# Reading a minibinder interface on a Polynucleobacter antitoxin

The starting design is an 87-residue minibinder that sets two helices and several strands against an antitoxin from Polynucleobacter. Every structure and binding verdict here comes from computation, not from experiment.

Target sequence: MPKKLAVKKIPASKLNQDFDGVFDLVKLQPIGLTKNGRITAYLISASAYEALIKNLTSNYQVEGLLNIRAT

Starting binder: MSELEELFLEILEELEKEEDKIPEEAMEELHELLEEVLEENGEPIEGSSSKIVVIYAEYDEDSGNIVFTPYVFSKNEVKKSRIRKLN

Structure prediction before any mutation:
Amino acid sequence: MPKKLAVKKIPASKLNQDFDGVFDLVKLQPIGLTKNGRITAYLISASAYEALIKNLTSNYQVEGLLNIRAT
Amino acid sequence: MSELEELFLEILEELEKEEDKIPEEAMEELHELLEEVLEENGEPIEGSSSKIVVIYAEYDEDSGNIVFTPYVFSKNEVKKSRIRKLN
């Protein structure tokens, strides 16, 4: 099945060129950041992330949040 | 360039260094979970959240378990978490 059609693929290098534009796109759909045609990370909205957490089964353990940067 | 933009690009740069180590099975599991979320929600966030998440999958070096690593970016902070599969 064409799972690739549900996630827009954008080369990670595009972020160096248009950071704000990519962030605007993620509000509309999940983005797969690619290198050499392979997805290395997903860029998703906070709402999609919260839904992901809600859909996790008992087979997963969420291990807290660590603040890496605060300004 | 903002401090958050710099940190975001640093994270991507680290992922690029690990591209040969991309665990395709773990990334496929993450993909499937995200697709399920899309089917259930179907819509982007209403009311415009400024929070964005970068998430990837890897195998934990010590246990070999699948771990999802989300970085949550908000206006003034970045938070990192771990979601460990318990198989």

The binder's first helix lies against target Leu15, Phe19 and Phe23, and its second crosses target Tyr42 and Ile44. Its first strand pairs with the backbone of those last two residues, while its C-terminal strands follow the target from Asn59 to Thr71. Each step makes substitutions in the binder, starting from the best design so far.

## Step 1

Q: Binder Glu5 rests on target Phe19, Glu16 on target Lys35, and Ser81 on target Leu65 while hydrogen-bonding to the neighboring backbone. Does the E5Q, E16D, S81M variant improve predicted binding?

A: No, it is predicted to be neither better nor worse, and the starting design stays. Asp16 forms a salt bridge with target Lys35, and Gln5 keeps its contact. Met81 reaches target Tyr49 but gives up the hydrogen bond, so gains and losses may cancel.

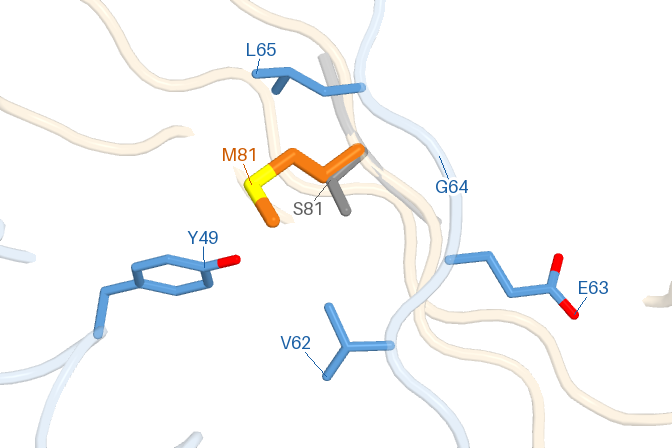
S81M near target Tyr49, Gly64 and Leu65, with the old side chain gray, the new one orange and target residues blue. The close-ups each come from a single predicted structure, whose polar contacts are dashed; the description keeps to bonds found in a majority of the models.

## Step 2

Q: Binder Val37 sits on target Ala51 and Leu52, Thr69 has no steady partner, and Arg82 makes a backbone bond and a salt bridge with target Glu63. If I introduce V37I, T69I and R82V, does predicted binding go down?

A: No, it goes up, and all three substitutions carry forward. Ile37 extends to target Asn55, Val82 keeps the backbone bond without the salt bridge, and Ile69 stays off the target. Binder Glu10 also pairs with target Arg69. Fuller packing by isoleucine may help, but no substitution can be credited alone.

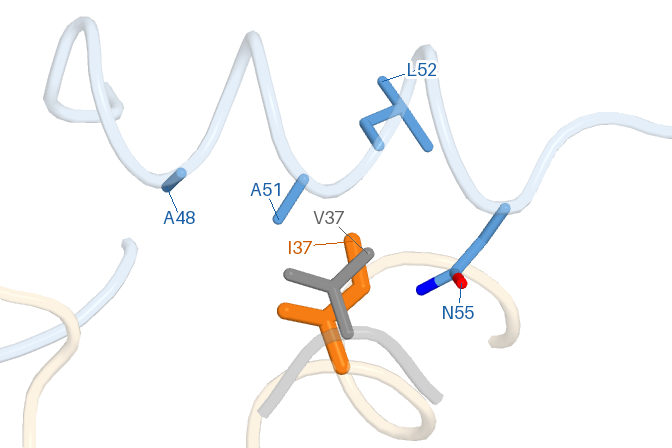
V37I beside target Ala48, Ala51, Leu52 and Asn55.

## Step 3

Q: Binder Pro44 touches target Leu28, Lys51 grazes target Ala46, and Val53 bonds to the backbone of target Ile44 while contacting Tyr49. Claim: the P44F, K51F, V53P variant is a better predicted binder than the best design so far. Agree or disagree?

A: Disagree; it is predicted to bind far worse. Phe44 moves to target Leu5 and Pro30, Phe51 adds little, and the second helix loses several contacts. Pro53 retains a backbone bond, but proline lacks an amide hydrogen and may strain the strand.

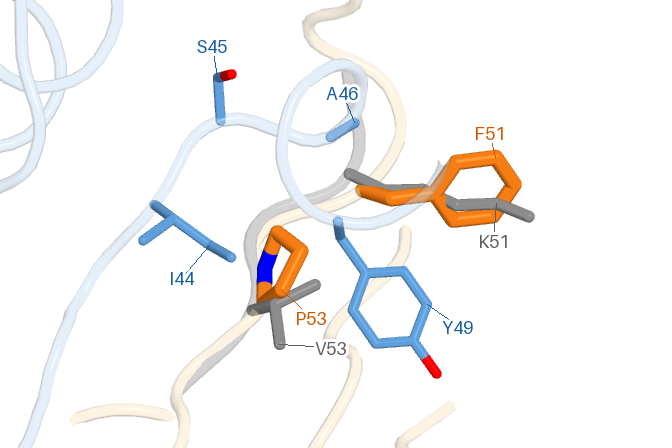
V53P and K51F beside target Ile44, Ser45, Ala46 and Tyr49.

## Step 4

Q: Binder Met27 lies across target Ile39, Thr40 and Tyr42, Ile37 meets target Ala51, Leu52 and Asn55, and Ser50 has no steady partner. M27T, I37R, S50L: keep or toss?

A: Toss; predicted binding worsens sharply, and the binder cannot be placed reliably. Threonine is probably too short to replace methionine, and arginine brings charge to a largely nonpolar patch. Either could contribute.

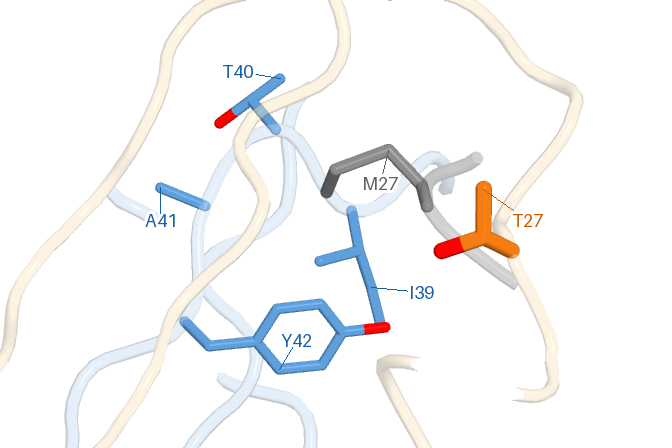
M27T near target Ile39, Thr40 and Tyr42, with the variant laid onto the earlier design's pose.

## Step 5

Q: Binder Glu5 touches target Phe19, Phe8 contacts target Leu15, Phe19 and Leu43, and Leu38 meets target Leu5, Ala6 and Pro30. Is the E5I, F8Q, L38A variant a predicted improvement?

A: No, it comes out about equal and is not carried forward. Ile5 and Gln8 touch only target Phe19, and Ala38 only target Pro30. Binder Glu16 gains a salt bridge as Glu10 loses one. The contacts do not explain why shedding so much packing costs so little.

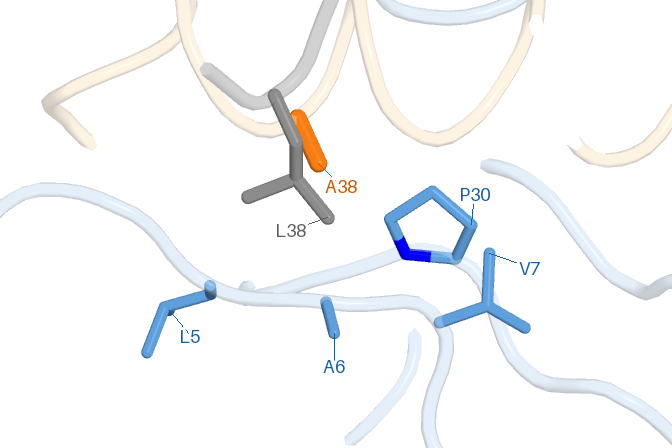
L38A near target Leu5, Ala6 and Pro30.

## Step 6

Q: Binder Glu40 brushes target Asn55, Pro44 touches target Leu28, and Lys51 brushes target Ala46. If I introduce E40N, P44Y and K51I, does predicted binding go down?

A: Yes, it drops steeply. The binder shifts, none of the new residues finds a steady partner, and its links to target Arg69 and Tyr60 weaken. As in step 3, an aromatic replaces Pro44 while Lys51 turns hydrophobic, so this loop may depend on its original shape or polarity.

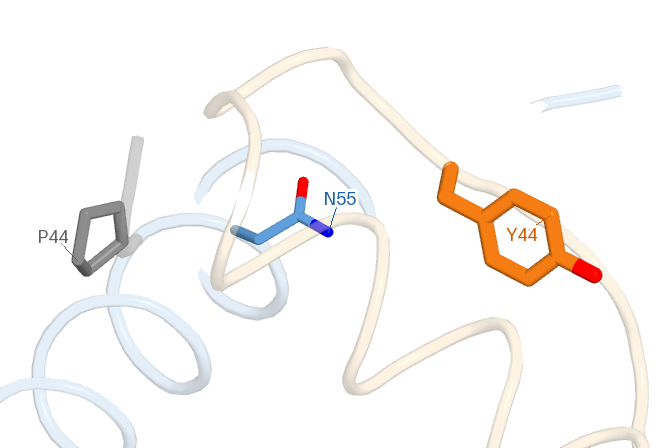
P44Y with target Asn55 drawn and the old binder laid onto the new pose.

## Step 7

Q: Binder Glu10 pairs with target Arg69, Leu30 rests on target Tyr42, and Ile55 bonds to that tyrosine's backbone while touching target Ile44. Claim: E10D, L30M, I55K gives a better predicted binder. Agree or disagree?

A: Disagree; the prediction is far worse, with no dependable placement on the target. Lysine at 55 is a plausible cause, since it would bury a charge against hydrophobic side chains, but the other substitutions may contribute.

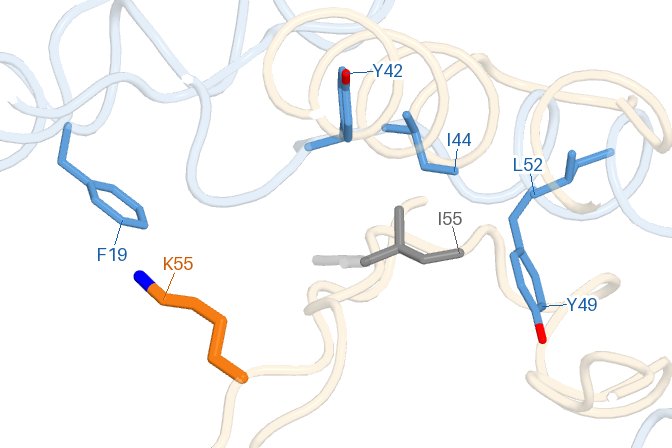
I55K near target Tyr42, Ile44 and Leu52, with the variant laid onto the earlier design's pose.

## Step 8

Q: Binder Ile45 and Lys51 lightly touch target Ser47 and Ala46, respectively, and Glu77 hydrogen-bonds to target Asn67. I45L, K51L, E77Y: keep or toss?

A: Toss; predicted binding worsens. Leu45 and Leu51 settle on target Ala48 and Ala46. Tyr77 lies against target Asn67 and Ala70 without the hydrogen bond, and binder Asn76 loses its backbone bond to target Thr71. A loosened strand end may outweigh the added packing.

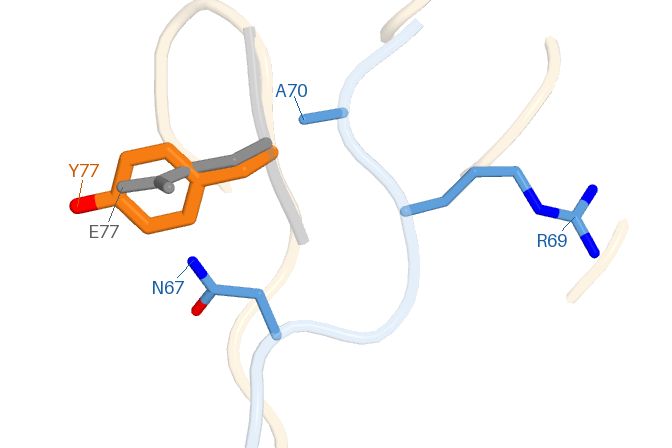
E77Y beside target Asn67, Arg69 and Ala70.

## Step 9

Q: Binder Glu46 grazes target Ser47. Val53 pairs with target Ile44 and Val78 with target Ile68 and Arg69, through both backbone and side chain. Does E46S, V53S, V78F improve predicted binding?

A: No, it is a large predicted regression. Ser46 makes no steady contact, Ser53 keeps the old partners, and Phe78 lets go of target Arg69. Valine favors strands, so replacing two may weaken the pairing on both fronts.

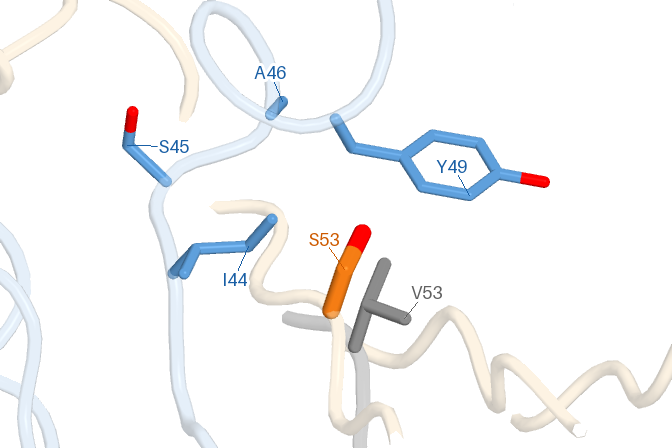
V53S beside target Ile44, Ser45, Ala46 and Tyr49.

## Step 10

Q: Binder Gly42 skims target Leu5, Lys79 lies along target Leu65, Leu66 and Asn67, and Ser81 hydrogen-bonds to the backbone of target Glu63. If I introduce G42M, K79M and S81N, does predicted binding go down?

A: Yes, it falls a long way, and no trustworthy complex emerges. The loop may need glycine's flexibility, or the strand its lysine, but there are no contacts to help decide.

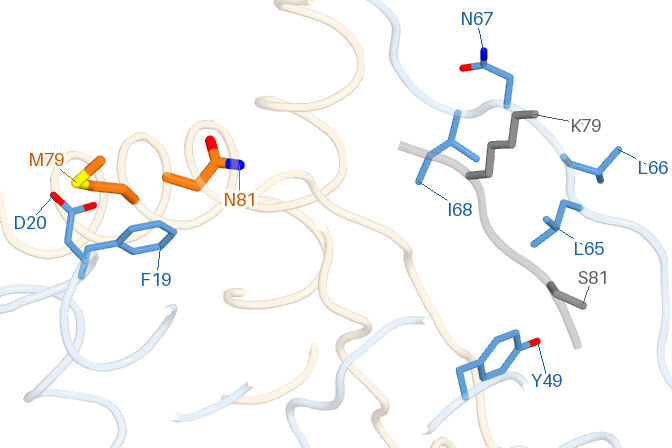
K79M and S81N near target Leu65, Leu66 and Asn67, with the variant laid onto the earlier design's pose.

## Step 11

Q: Binder Glu3 and Glu35 only brush target Thr71 and Val7, respectively. Arg84 bonds to the backbone of target Gln61 and forms a salt bridge with target Glu63. Claim: E3S, E35W, R84G gives a better predicted binder. Agree or disagree?

A: Disagree; it is predicted to bind far worse, and its position is uncertain. Glycine removes the charge and probably loosens the strand, while tryptophan may crowd the target's N-terminal segment.

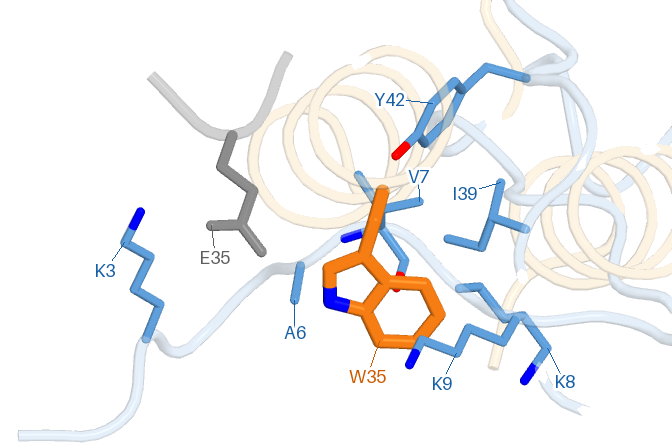
E35W near target Ala6, Val7 and Lys8, with the variant laid onto the earlier design's pose.

## Step 12

Q: Binder Leu4 has no steady partner, Glu5 rests on target Phe19, and binder Leu15 grazes target Ala41. L4F, E5Q, L15V: keep or toss?

A: Keep; predicted binding improves, and this becomes the best design so far. Phe4 reaches target Phe19 and Phe23, Gln5 stays on target Phe19, and Val15 has no steady contact. Binder Glu16 gains a salt bridge to target Lys35. Aromatic packing is the likeliest explanation, since E5Q also appears in the neutral step 1, though L4F is never tested alone.

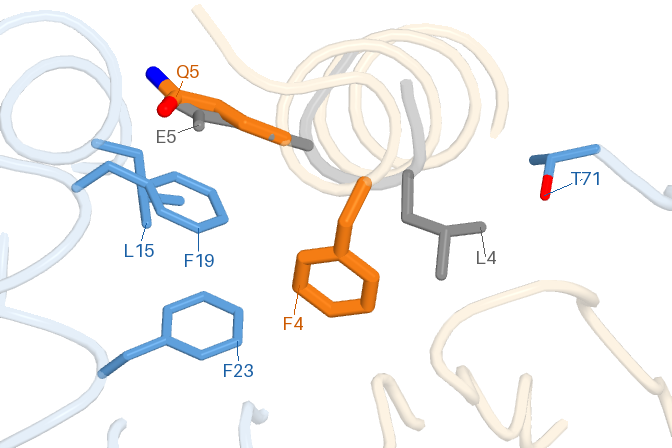
L4F and E5Q beside target Leu15, Phe19 and Phe23.

## Step 13

Q: Binder Glu46 and Gly47 skim target Ser47, and Lys79 spans target Leu65 to Asn67. Is E46A, G47S, K79E a predicted improvement?

A: No, it is a predicted regression. Ala46 makes no steady contact, Ser47 on the binder adds little, and Glu79 holds only target Asn67. The salt bridge to target Arg69 and the backbone bond to target Thr71 vanish. Lysine's long, positively charged side chain may help seat this strand, which would also fit step 10.

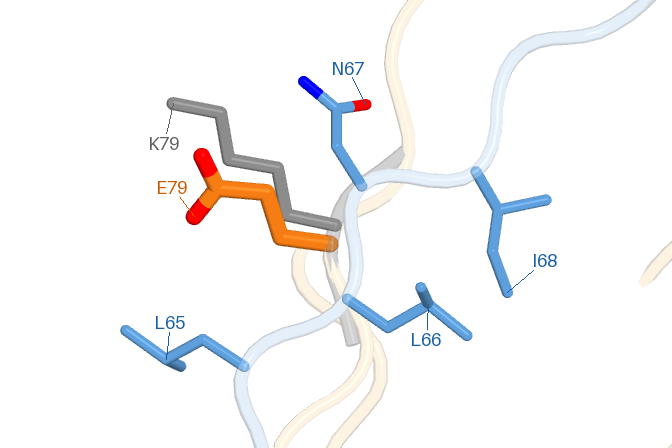
K79E beside target Leu65, Leu66 and Asn67.

## Step 14

Q: Binder Glu24 forms a salt bridge with target Arg38, Val72 brushes target Tyr49 and Leu65, and Ser81 bonds to the backbone of target Glu63. If I introduce E24D, V72I and S81M, does predicted binding go down?

A: Yes, it drops. Ile72 meets target Tyr49, and Met81 trades the hydrogen bond for contact with target Leu65. Asp24 keeps its salt bridge, but binder Glu16 and Ile22 lose their links to target Lys35 and Arg38. The shorter acid may tug that loop out of place.

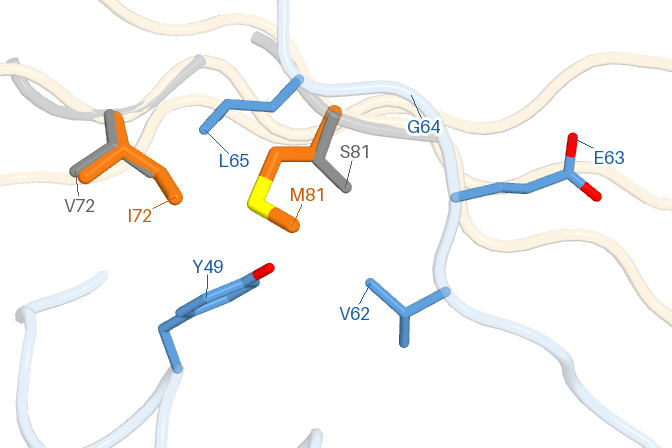
S81M and V72I near target Tyr49, Glu63 and Leu65.

## Step 15

Q: Binder Glu24 pairs with target Arg38 and Ser81 with the backbone of target Glu63. Lys80 bonds to the backbone of target Leu66 and touches target Ile68. Claim: E24D, K80L, S81M gives a better predicted binder. Agree or disagree?

A: Disagree; it is predicted to bind worse. Leu80 adds a backbone bond to target Leu65 but leaves Ile68, and Met81 rests on target Glu63 and Gly64. Asp24 holds its bridge, while the same Glu16 and Ile22 contacts disappear as in step 14. Because S81M appears in a neutral variant, suspicion leans toward E24D, without proof.

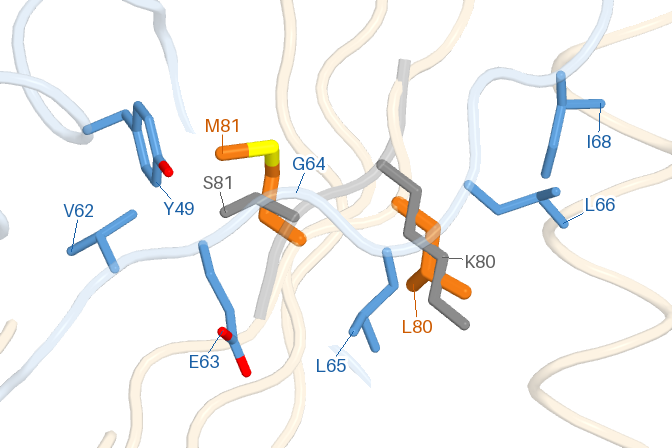
S81M and K80L along target Glu63, Gly64, Leu65 and Leu66.

## Step 16

Q: Binder Lys51, Ile55 and Asn76 make backbone bonds with target Ala46, Tyr42 and Thr71, respectively, and Ile55 also touches target Ile44. K51L, I55V, N76E: keep or toss?

A: Toss; predicted binding worsens greatly. Glu76 keeps its backbone bond, but Leu51 swaps its own for side-chain contact, and Val55 no longer reaches target Ile44. Together with step 7, this suggests that position 55 needs both hydrophobicity and sufficient size, although Lys51 may matter too.

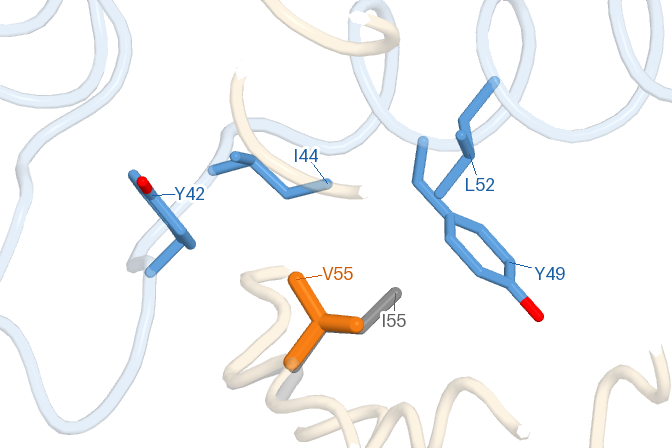
I55V beside target Tyr42, Ile44 and Leu52.

## What this target wants

The best design overall comes from step 12 and carries L4F, E5Q, L15V, V37I, T69I and R82V. It is predicted to bind far better than the start, with a confidently modelled interface.

Final binder: MSEFQELFLEILEEVEKEEDKIPEEAMEELHELLEEILEENGEPIEGSSSKIVVIYAEYDEDSGNIVFIPYVFSKNEVKKSVIRKLN

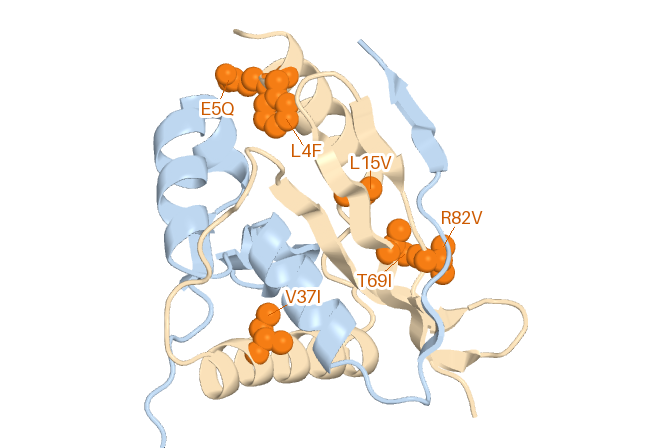
The final complex, with the target pale blue, the binder pale orange and side chains that differ from the start shown as orange spheres.

The predictions favor strand pairing backed by well-fitted hydrophobic side chains, though every position is judged from grouped substitutions. Binder Val53 and Ile55 pair with target Ile44 and Tyr42, while Val78, Lys79 and Arg84 help hold the stretch from target Gln61 to Arg69. On the helices, the predictions favor an aromatic at 4 against target Phe19 and Phe23, methionine at 27 by target Tyr42, and isoleucine at 37 against target Ala51 and Leu52. Glutamates at 10, 16 and 24 meet target Arg69, Lys35 and Arg38. Binder positions 5, 8 and 38 appear more tolerant.

The predictions disfavor variants that put charge at 37 or 55, proline or serine at 53, glycine at 84, or a shorter acid at 24. They also disfavor those with aromatics in place of Pro44 or hydrophobic residues in place of Lys51, and added packing does not appear to repay lost backbone pairing.